# Changing a minibinder for VapC45, side chain by side chain

The starting design is a three-helix, 67-residue minibinder, modelled against a VapC45 PIN-like domain-containing protein from Mycobacteriaceae.

Target: MKIFLDESCNLKIVAAVRAMFQDHTFLVGGLDTDRGLLDIPLYPIVASLGCELYVCADNGQLDKRPAERTACRTAGLHWVGIRKVPAKGKRGATADAARFIGAFLHILDDIQDAAGPRYFRLEPGPKSAAEAIEEAGDL

Starting design: MDRVRRIFRRLLAAAERAIRRIARRSGLSDDEVEFIFAAVRVFARRLEEAGDVEDLERFLRYFRRDS

The predicted pose of the binder on its target:
């Protein structure tokens, strides 16, 4: 599968997920696309690169911007929001990476059975240790 | 339970070996290796605390195949 990590994602997450999931391809916003692209024009560009999953470290993006949700769905992209923890720097990046790594195989299982584009919100705070995904649904 | 703890220890050992091989092959820095280990320990610890044998075994198989 081809996955897009947008510009909001920490670069340490990129290195970690590429190392951990070598059977998948991870593209990086601002490196594999032009820097500073707005989200709505970005979704069809990301889809044209062959990506199936869009990953963002701004968990509120789709809730607050229905036009962006529609653009993501129309582009045929599944969406993942990684909630940033209050801790700054290396601790925050480690927590973000751990949440995505723990969730990734479950996201792939959900997508495999899905009829259309799906969204996934990774945990915003304390939750059962068995689940990295807080919420999932149709885009 | 002893089974959950045993699988957890095996998972961490398998992940550690896989990450060290990847680091040599891909030229990862010490900082990147430490970051990956920290992330793996966080998610694996959560699985152990929940008693999630299924996911522990799934990730154990995954790290063995990606080595």
């Amino acid at each position: 599968m081809k996955i897009f990590l947008d510009e909001s994602c920490n670069l340490k997450i990129v290195a970690a997920v590429r190392a951990m999931f070598q059977d998948h391809t991870f593209l990086v916003g601002g490196l594999d696309t032009d820097r500073g692209l707005l989200d709505i024009p970005l979704y069809p560009i990301v889809a044209s690169l062959g990506c199936e999953l869009y990953v963002c470290a701004d968990n509120g993006q789709l809730d607050k911007r229905p036009a962006e949700r529609t653009a993501c769905r129309t582009a045929g992209l599944h969406w993942v929001g990684i909630r940033k923890v209050p801790a700054k720097g290396k601790r925050g990046a480690t927590a973000d990476a751990a949440r995505f790594i723990g969730a990734f195989l479950h996201i792939l299982d959900d997508i495999q059975d899905a009829a259309g584009p799906r969204y996934f919100r990774l945990e915003p705070g304390p939750k059962s240790a068995a689940e990295a995904i807080e919420e999932a649904g149709d885009l | 339970m002893d089974r959950v703890r045993r699988i957890f220890r095996r998972l961490l050992a398998a992940a550690e070996r896989a990450i060290r091989r990847i680091a040599r092959r891909s030229g990862l820095s010490d900082d990147e290796v430490e970051f990956i280990f920290a992330a793996v320990r966080v998610f694996a610890r959560r699985l152990e605390e929940a008693g999630d044998v299924e996911d522990l075994e799934r990730f154990l198989r995954y790290f063995r195949r990606d080595s």

The binder lies across two largely helical stretches of the target, roughly Lys12 to Gln22 and Lys90 to Asp109. Its second helix bridges them with Phe35 and sets Phe43 against target Ile101 and Gly102. Its third helix brings Phe59, Tyr62 and Phe63 to a hydrophobic patch including target Met20, Phe21 and Leu105, while its first meets the edge at target Ala19 and Gln22.

All structures and binding changes here are computed, with no measurement to confirm them. Each variant is built on the running best and compared with it.

## Glutamate 32 to phenylalanine, valine 40 to proline

This variant is predicted to bind far less tightly than the starting design. Binder Glu32 only grazes target Ala15, while Val40 rests on target Met20. The variant cannot be placed reliably, so its contacts are unknown. Proline lacks the backbone hydrogen a helix needs and may disrupt helix 2, though the pair does not isolate its effect. Neither change is kept.

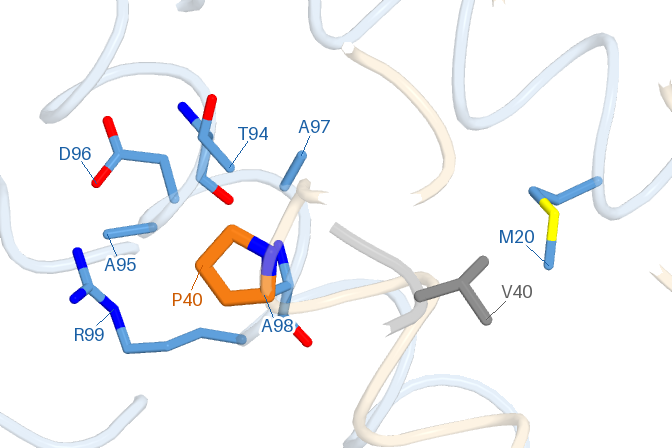
Valine 40 to proline, overlaid on the earlier pose near target Met20 and Thr94 to Arg99, with the old side chain gray, the new one orange and target residues blue. Each close-up shows one of several predicted models, with close polar atoms joined by dashes; the text follows the consensus of the predictions, so the two can differ.

## Aspartate 31 to tryptophan, phenylalanine 43 to isoleucine

The computed call on this pair is far worse. In helix 2, Asp31 has no steady partner, whereas Phe43 covers target Ile101 and Gly102. No dependable pose emerges, so contacts cannot tell us whether the added tryptophan, the lost phenyl ring or both are responsible. The starting design stays.

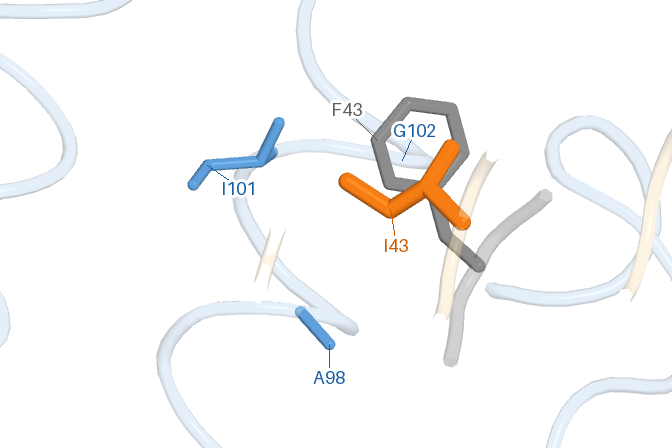
Phenylalanine 43 to isoleucine, beside target Ala98, Ile101 and Gly102.

## Phenylalanine 43 to valine

If valine replaces phenylalanine 43, binding is expected to stay about the same. Val43 still reaches target Ile101 and Gly102 and adds Ala98, while binder Phe59 shifts from target Gly102 to Met20 and Ile101. A smaller hydrophobic side chain apparently suffices here, but the change is not carried forward.

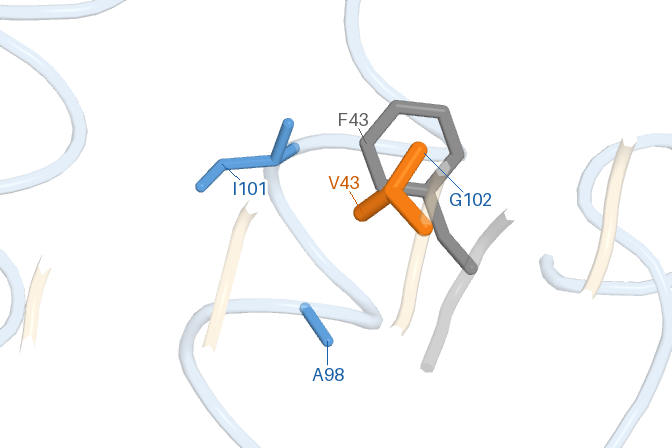
Phenylalanine 43 to valine, beside target Ala98, Ile101 and Gly102.

## Isoleucine 36 to threonine

In this variant, predicted recognition of the target is better. Ile36, in helix 2, lies against target Ala16 and Ala19. Thr36 keeps the first and trades the second for Met20, and binder Glu32 settles onto target Ala15. Threonine is branched like isoleucine but smaller, which may let the helix sit closer to this alanine-rich surface. This becomes the running best.

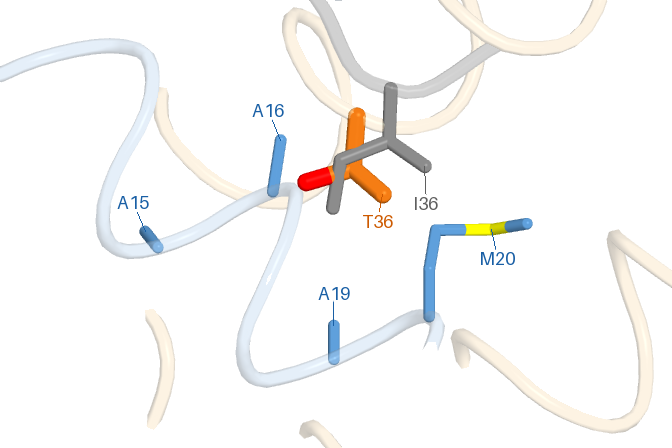
Isoleucine 36 to threonine, with target Ala15, Ala16, Ala19 and Met20.

## Phenylalanine 59 to valine, tyrosine 62 to aspartate

Introducing these helix 3 changes sharply decreases modelled affinity. In the running best, Phe59 contacts target Ile101, Gly102 and Leu105, while Tyr62 leans on target Phe21 and Leu105 and hydrogen-bonds to Asp23. The variant has no trustworthy pose. Removing two rings and putting a negative charge near target Asp23 plausibly undermines this patch. Both changes are dropped.

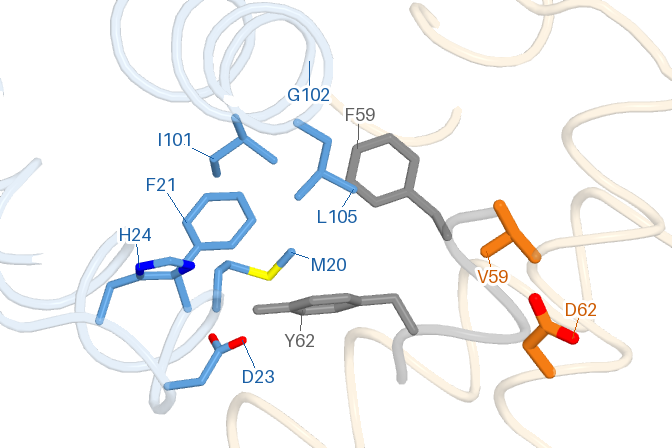
Phenylalanine 59 to valine and tyrosine 62 to aspartate, overlaid on the earlier pose near target Phe21, Asp23, Ile101 and Leu105.

## Glutamate 32 to phenylalanine, arginine 46 to phenylalanine

If helix 2 takes on both phenylalanines, engagement with the target is predicted to be badly impaired. Phe32 keeps glutamate's contact with target Ala15 and adds Ala19. Phe46 sits on target Pro126, where arginine only brushed the loop and nearby Arg99. The added packing does not explain the loss, and the pair is discarded.

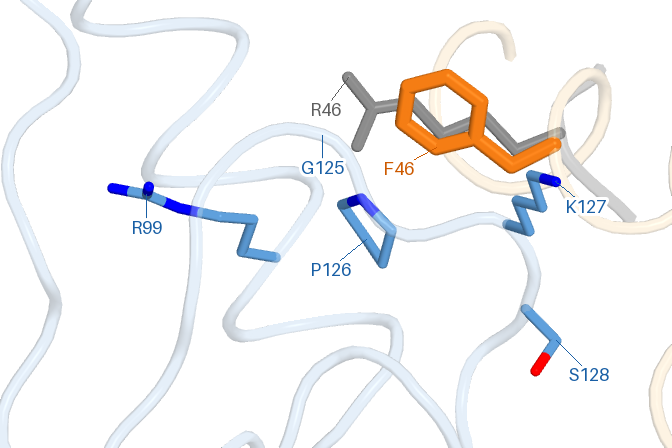
Arginine 46 to phenylalanine, near target Arg99 and Gly125 to Ser128.

## Isoleucine 22 to valine, valine 42 to leucine

Taken together, these changes are expected to tighten binding. In helix 1, Val22 keeps isoleucine's contacts with target Ala19 and Gln22. In helix 2, Val42 reaches only target Ala98, whereas Leu42 also covers Thr94 and Ala95. Binder Leu47 loses target Ala129. Leucine's longer reach is a plausible source of the gain, though it is not tested alone. Both changes join the running best.

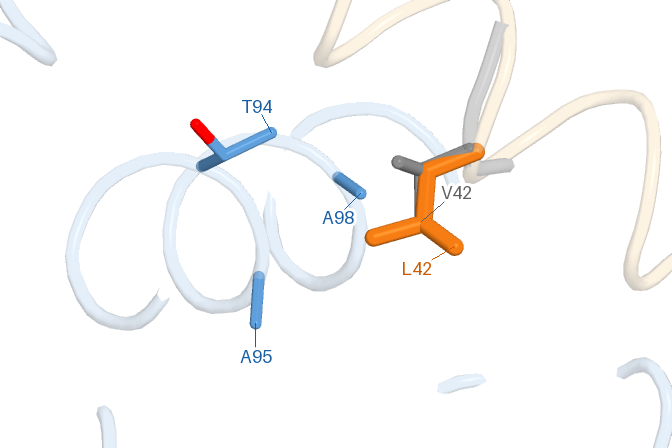
Valine 42 to leucine, with target Thr94, Ala95 and Ala98.

## Phenylalanine 43 to histidine

For this change, the predicted call is far worse. Phe43 now spans target Ala98, Ile101 and Gly102, and histidine gives up Ile101. Binder Ile19 also leaves target Met20, although binder Leu47 regains target Ala129. With these neighbours, a more polar ring may be a poor match for the nonpolar surface. Phenylalanine stays.

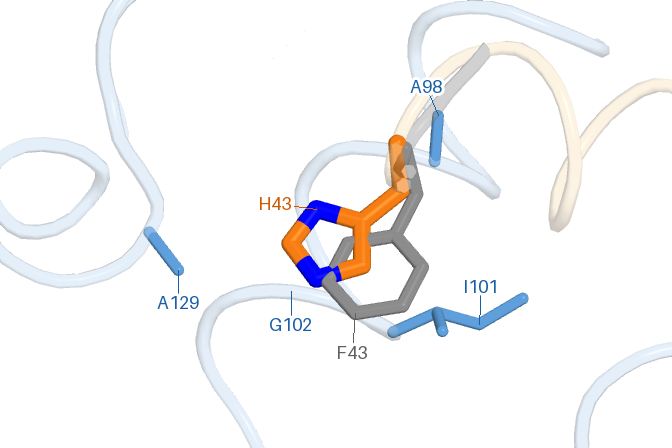
Phenylalanine 43 to histidine, among target Ala98, Ile101, Gly102 and Ala129.

## Alanine 38 to aspartate, aspartate 66 to leucine

If both changes are introduced, binding is predicted to improve. Position 38, in helix 2, only skims target Thr94 before and after. Near the end of helix 3, Asp66 has no steady contact, while Leu66 lightly touches target Met20 and Gln22.

Binder Tyr62 gains a hydrogen bond to the backbone of target Met20, and binder Arg65 loses its salt bridge to target Asp23. With such light direct contacts, the benefit may come from a reseating of helix 3. Both changes are kept.

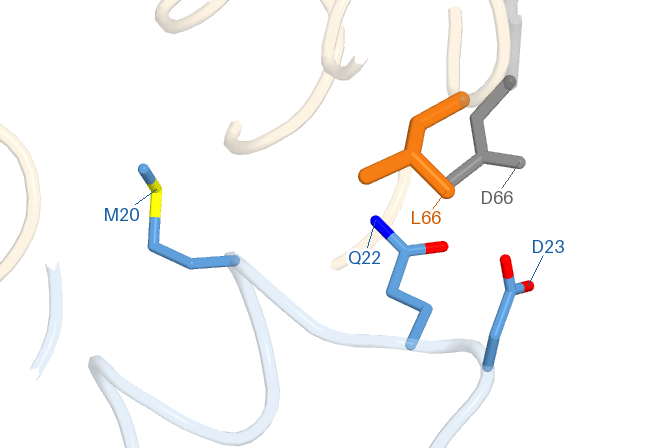
Aspartate 66 to leucine, near target Met20, Gln22 and Asp23.

## Aspartate 55 to glutamate

In this variant, modelled recognition is far poorer. Asp55, in helix 3, hydrogen-bonds to target His106. Glu55 keeps that bond and also presses against the histidine, while binder Arg65 recovers its salt bridge to target Asp23. The contacts offer no clear reason why one extra methylene should cost so much. Aspartate remains.

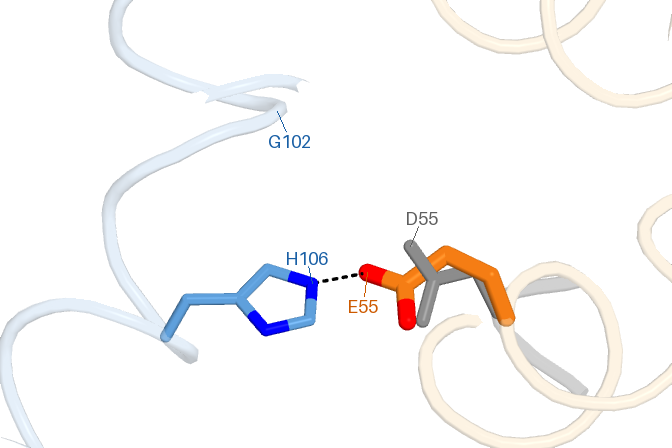
Aspartate 55 to glutamate, with target Gly102 and His106.

## Serine 26 to glutamine, glutamate 32 to isoleucine

Introducing this pair leaves predicted affinity essentially unchanged. Position 26, in helix 1, has no steady partner either way, and Ile32 rests on target Ala15 as glutamate does. Binder Asp31 gains a salt bridge to target Lys12 without evident benefit. The charge at position 32 seems dispensable here, but neither change is adopted.

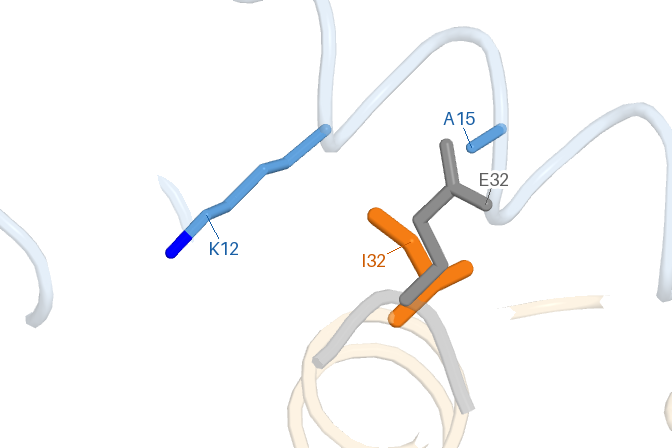
Glutamate 32 to isoleucine, near target Lys12 and Ala15.

## Phenylalanine 43 to histidine, with Asp38 and Leu66 in place

If the updated binder takes on this histidine, its engagement is again expected to be severely impaired. Phe43 contacts target Ala98 and Ile101, while His43 moves to target Gly102 and Ala129. Binder Thr36 and Phe59 lose target Met20 and Gly102, respectively. A salt bridge from binder Glu34 to target Lys90 and packing of binder Leu66 against target Gln22 apparently cannot compensate. The running best stands.

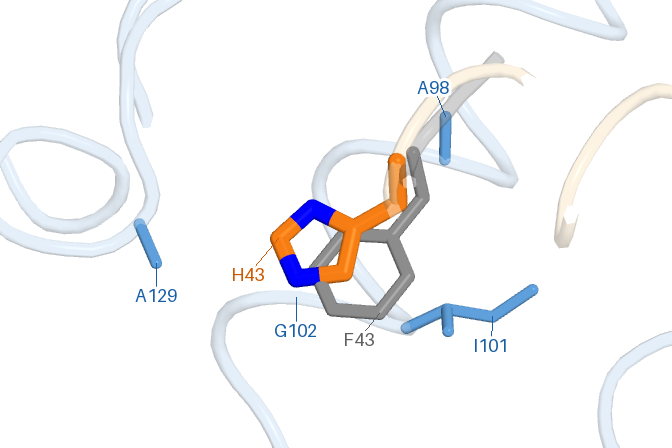
Phenylalanine 43 to histidine, with target Ala98, Ile101, Gly102 and Ala129.

## Phenylalanine 43 to histidine, tyrosine 62 to histidine

By prediction, this variant may well bind about as tightly as the running best. His43 again exchanges target Ala98 and Ile101 for Gly102. His62 preserves tyrosine's backbone hydrogen bond and its contact with target Phe21, but leans on Met20 instead of Leu105. Binder Ala39 meets target Ala98, and binder Arg58 hydrogen-bonds to the backbone of target Leu105.

Since His43 alone is costly in this same design, His62 appears to offset it, perhaps through that repacking. The pair is not carried forward.

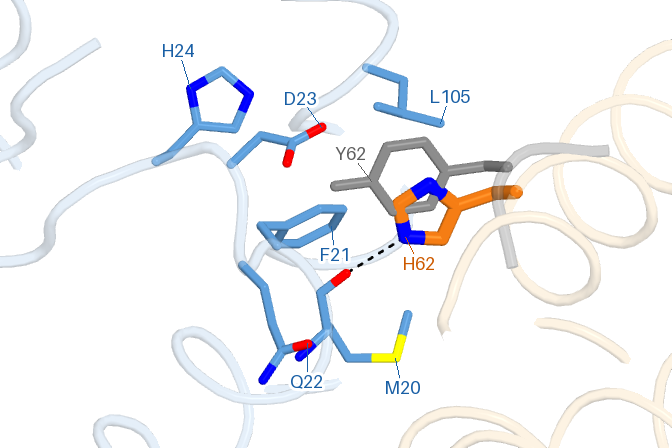
Tyrosine 62 to histidine, beside target Met20 to His24 and Leu105.

## Phenylalanine 43 to histidine, phenylalanine 63 to valine

With these two changes, computed recognition of the target is better. His43 contacts target Gly102 in place of Ala98 and Ile101. In helix 3, Val63 only grazes target Met20, which Phe63 sits against. Binder Phe59 and Leu66 now close on that methionine, with Phe59 leaving target Gly102 and Leu105, and binder Ser26 hydrogen-bonds to target Gln22.

Trimming position 63 may make room for an arrangement that accommodates histidine. Val63 is not tested alone, so whether His43 helps or is merely tolerated is unknown. Both enter the running best.

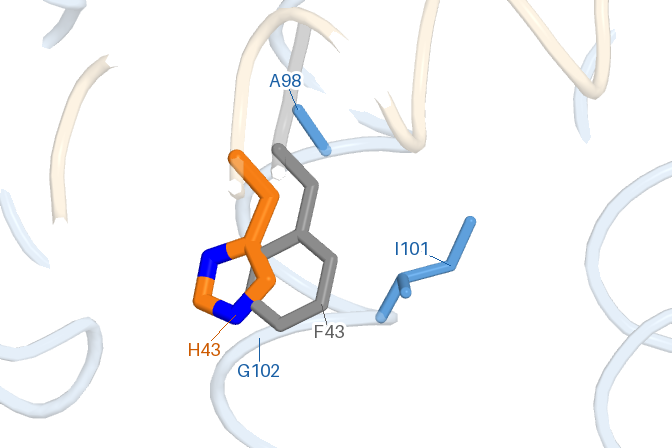
Phenylalanine 43 to histidine, beside target Ala98, Ile101 and Gly102.

## Methionine 1 to proline, serine 26 to glutamine

The computed call here is no real difference. The binder's first residue, in a loop, has no steady target contact in either form. Gln26 replaces serine's hydrogen bond to target Gln22 with glancing contacts to target Arg18, Ala19 and Gln22, which suggests that the bond is not essential. The running best is unchanged.

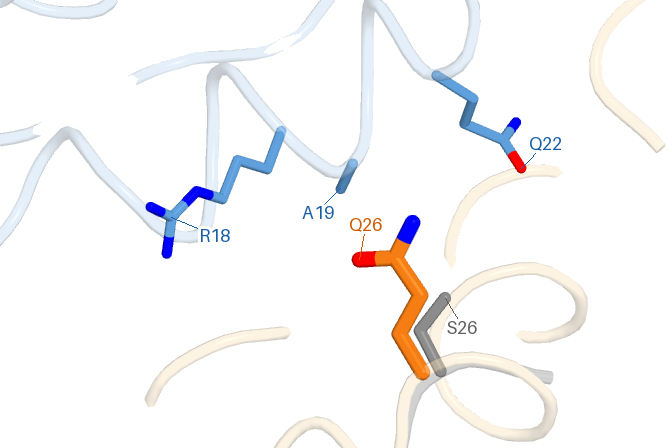
Serine 26 to glutamine, near target Arg18, Ala19 and Gln22.

## Isoleucine 19 to valine, arginine 58 to lysine

If these changes are introduced, binding is expected to weaken. In helix 1, Ile19 rests on target Met20, which the shorter valine scarcely reaches. In helix 3, Lys58 keeps arginine's contact with target Leu105 and salt bridge to Asp109, and adds His106.

Binder Leu66 loses target Met20, and binder Tyr62 moves its hydrogen bond from that residue's backbone to target Asp23. Target Gln22 bonds to the backbone of binder Ala18 instead of to Ser26. Loosening around the methionine may explain the decline, though neither change is isolated. Both are left out.

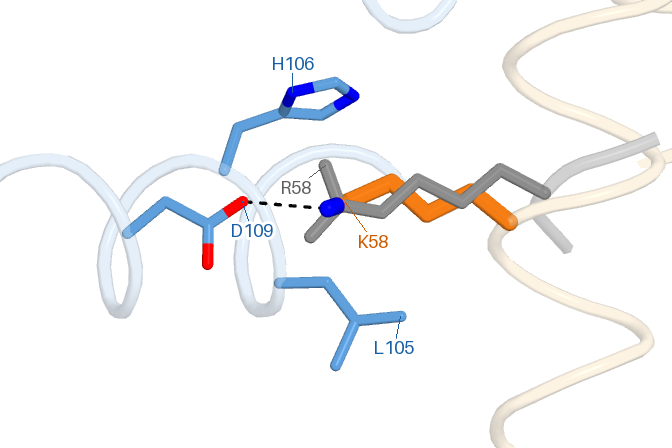
Arginine 58 to lysine, with target Leu105, His106 and Asp109.

## The final design

The overall best carries Val22, Thr36, Asp38, Leu42, His43, Val63 and Leu66. It is predicted to bind far better than the starting design, and its interface is modelled with confidence.

Final design: MDRVRRIFRRLLAAAERAIRRVARRSGLSDDEVEFTFDAVRLHARRLEEAGDVEDLERFLRYVRRLS

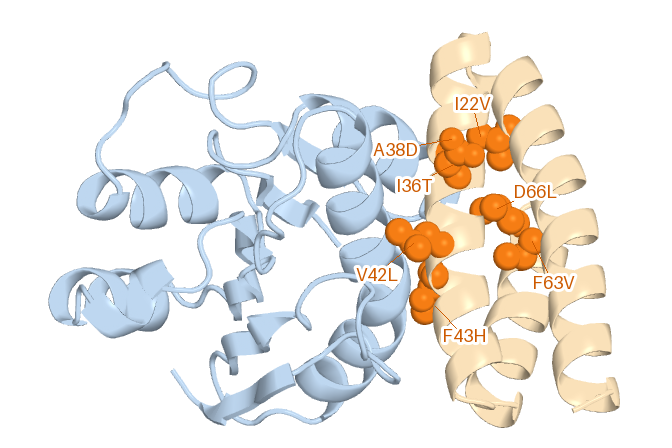
The final complex, with the target pale blue, the binder pale orange and side chains that differ from the start as orange spheres.

## What this target wants from a binder

The predictions favor surrounding target Met20 with nonpolar surface, supplied by binder Ile19, Thr36, Val40, Phe59 and Leu66. Along helix 2, they favor a compact residue at 36 and, in combination with Val22, the longer leucine at 42. Binder Phe35 bridges both target stretches, though no variant tests it.

On helix 3, the favored designs keep an aromatic ring at 59 and a hydrogen-bonding ring at 62. At the polar edge, binder Arg25 meets target Gln22, binder Arg58 pairs with target Asp109, and aspartate is strongly preferred to glutamate at 55, opposite target His106.

Binder position 43 depends on its neighbours. Phenylalanine and valine serve about equally in the starting design, while histidine is costly alone, neutral with His62 and favorable with Val63.

The predictions argue against the combinations that put proline inside helix 2, add bulky aromatics at its charged edge positions 31, 32 and 46, strip the rings from both 59 and 62, or loosen the overall packing around target Met20.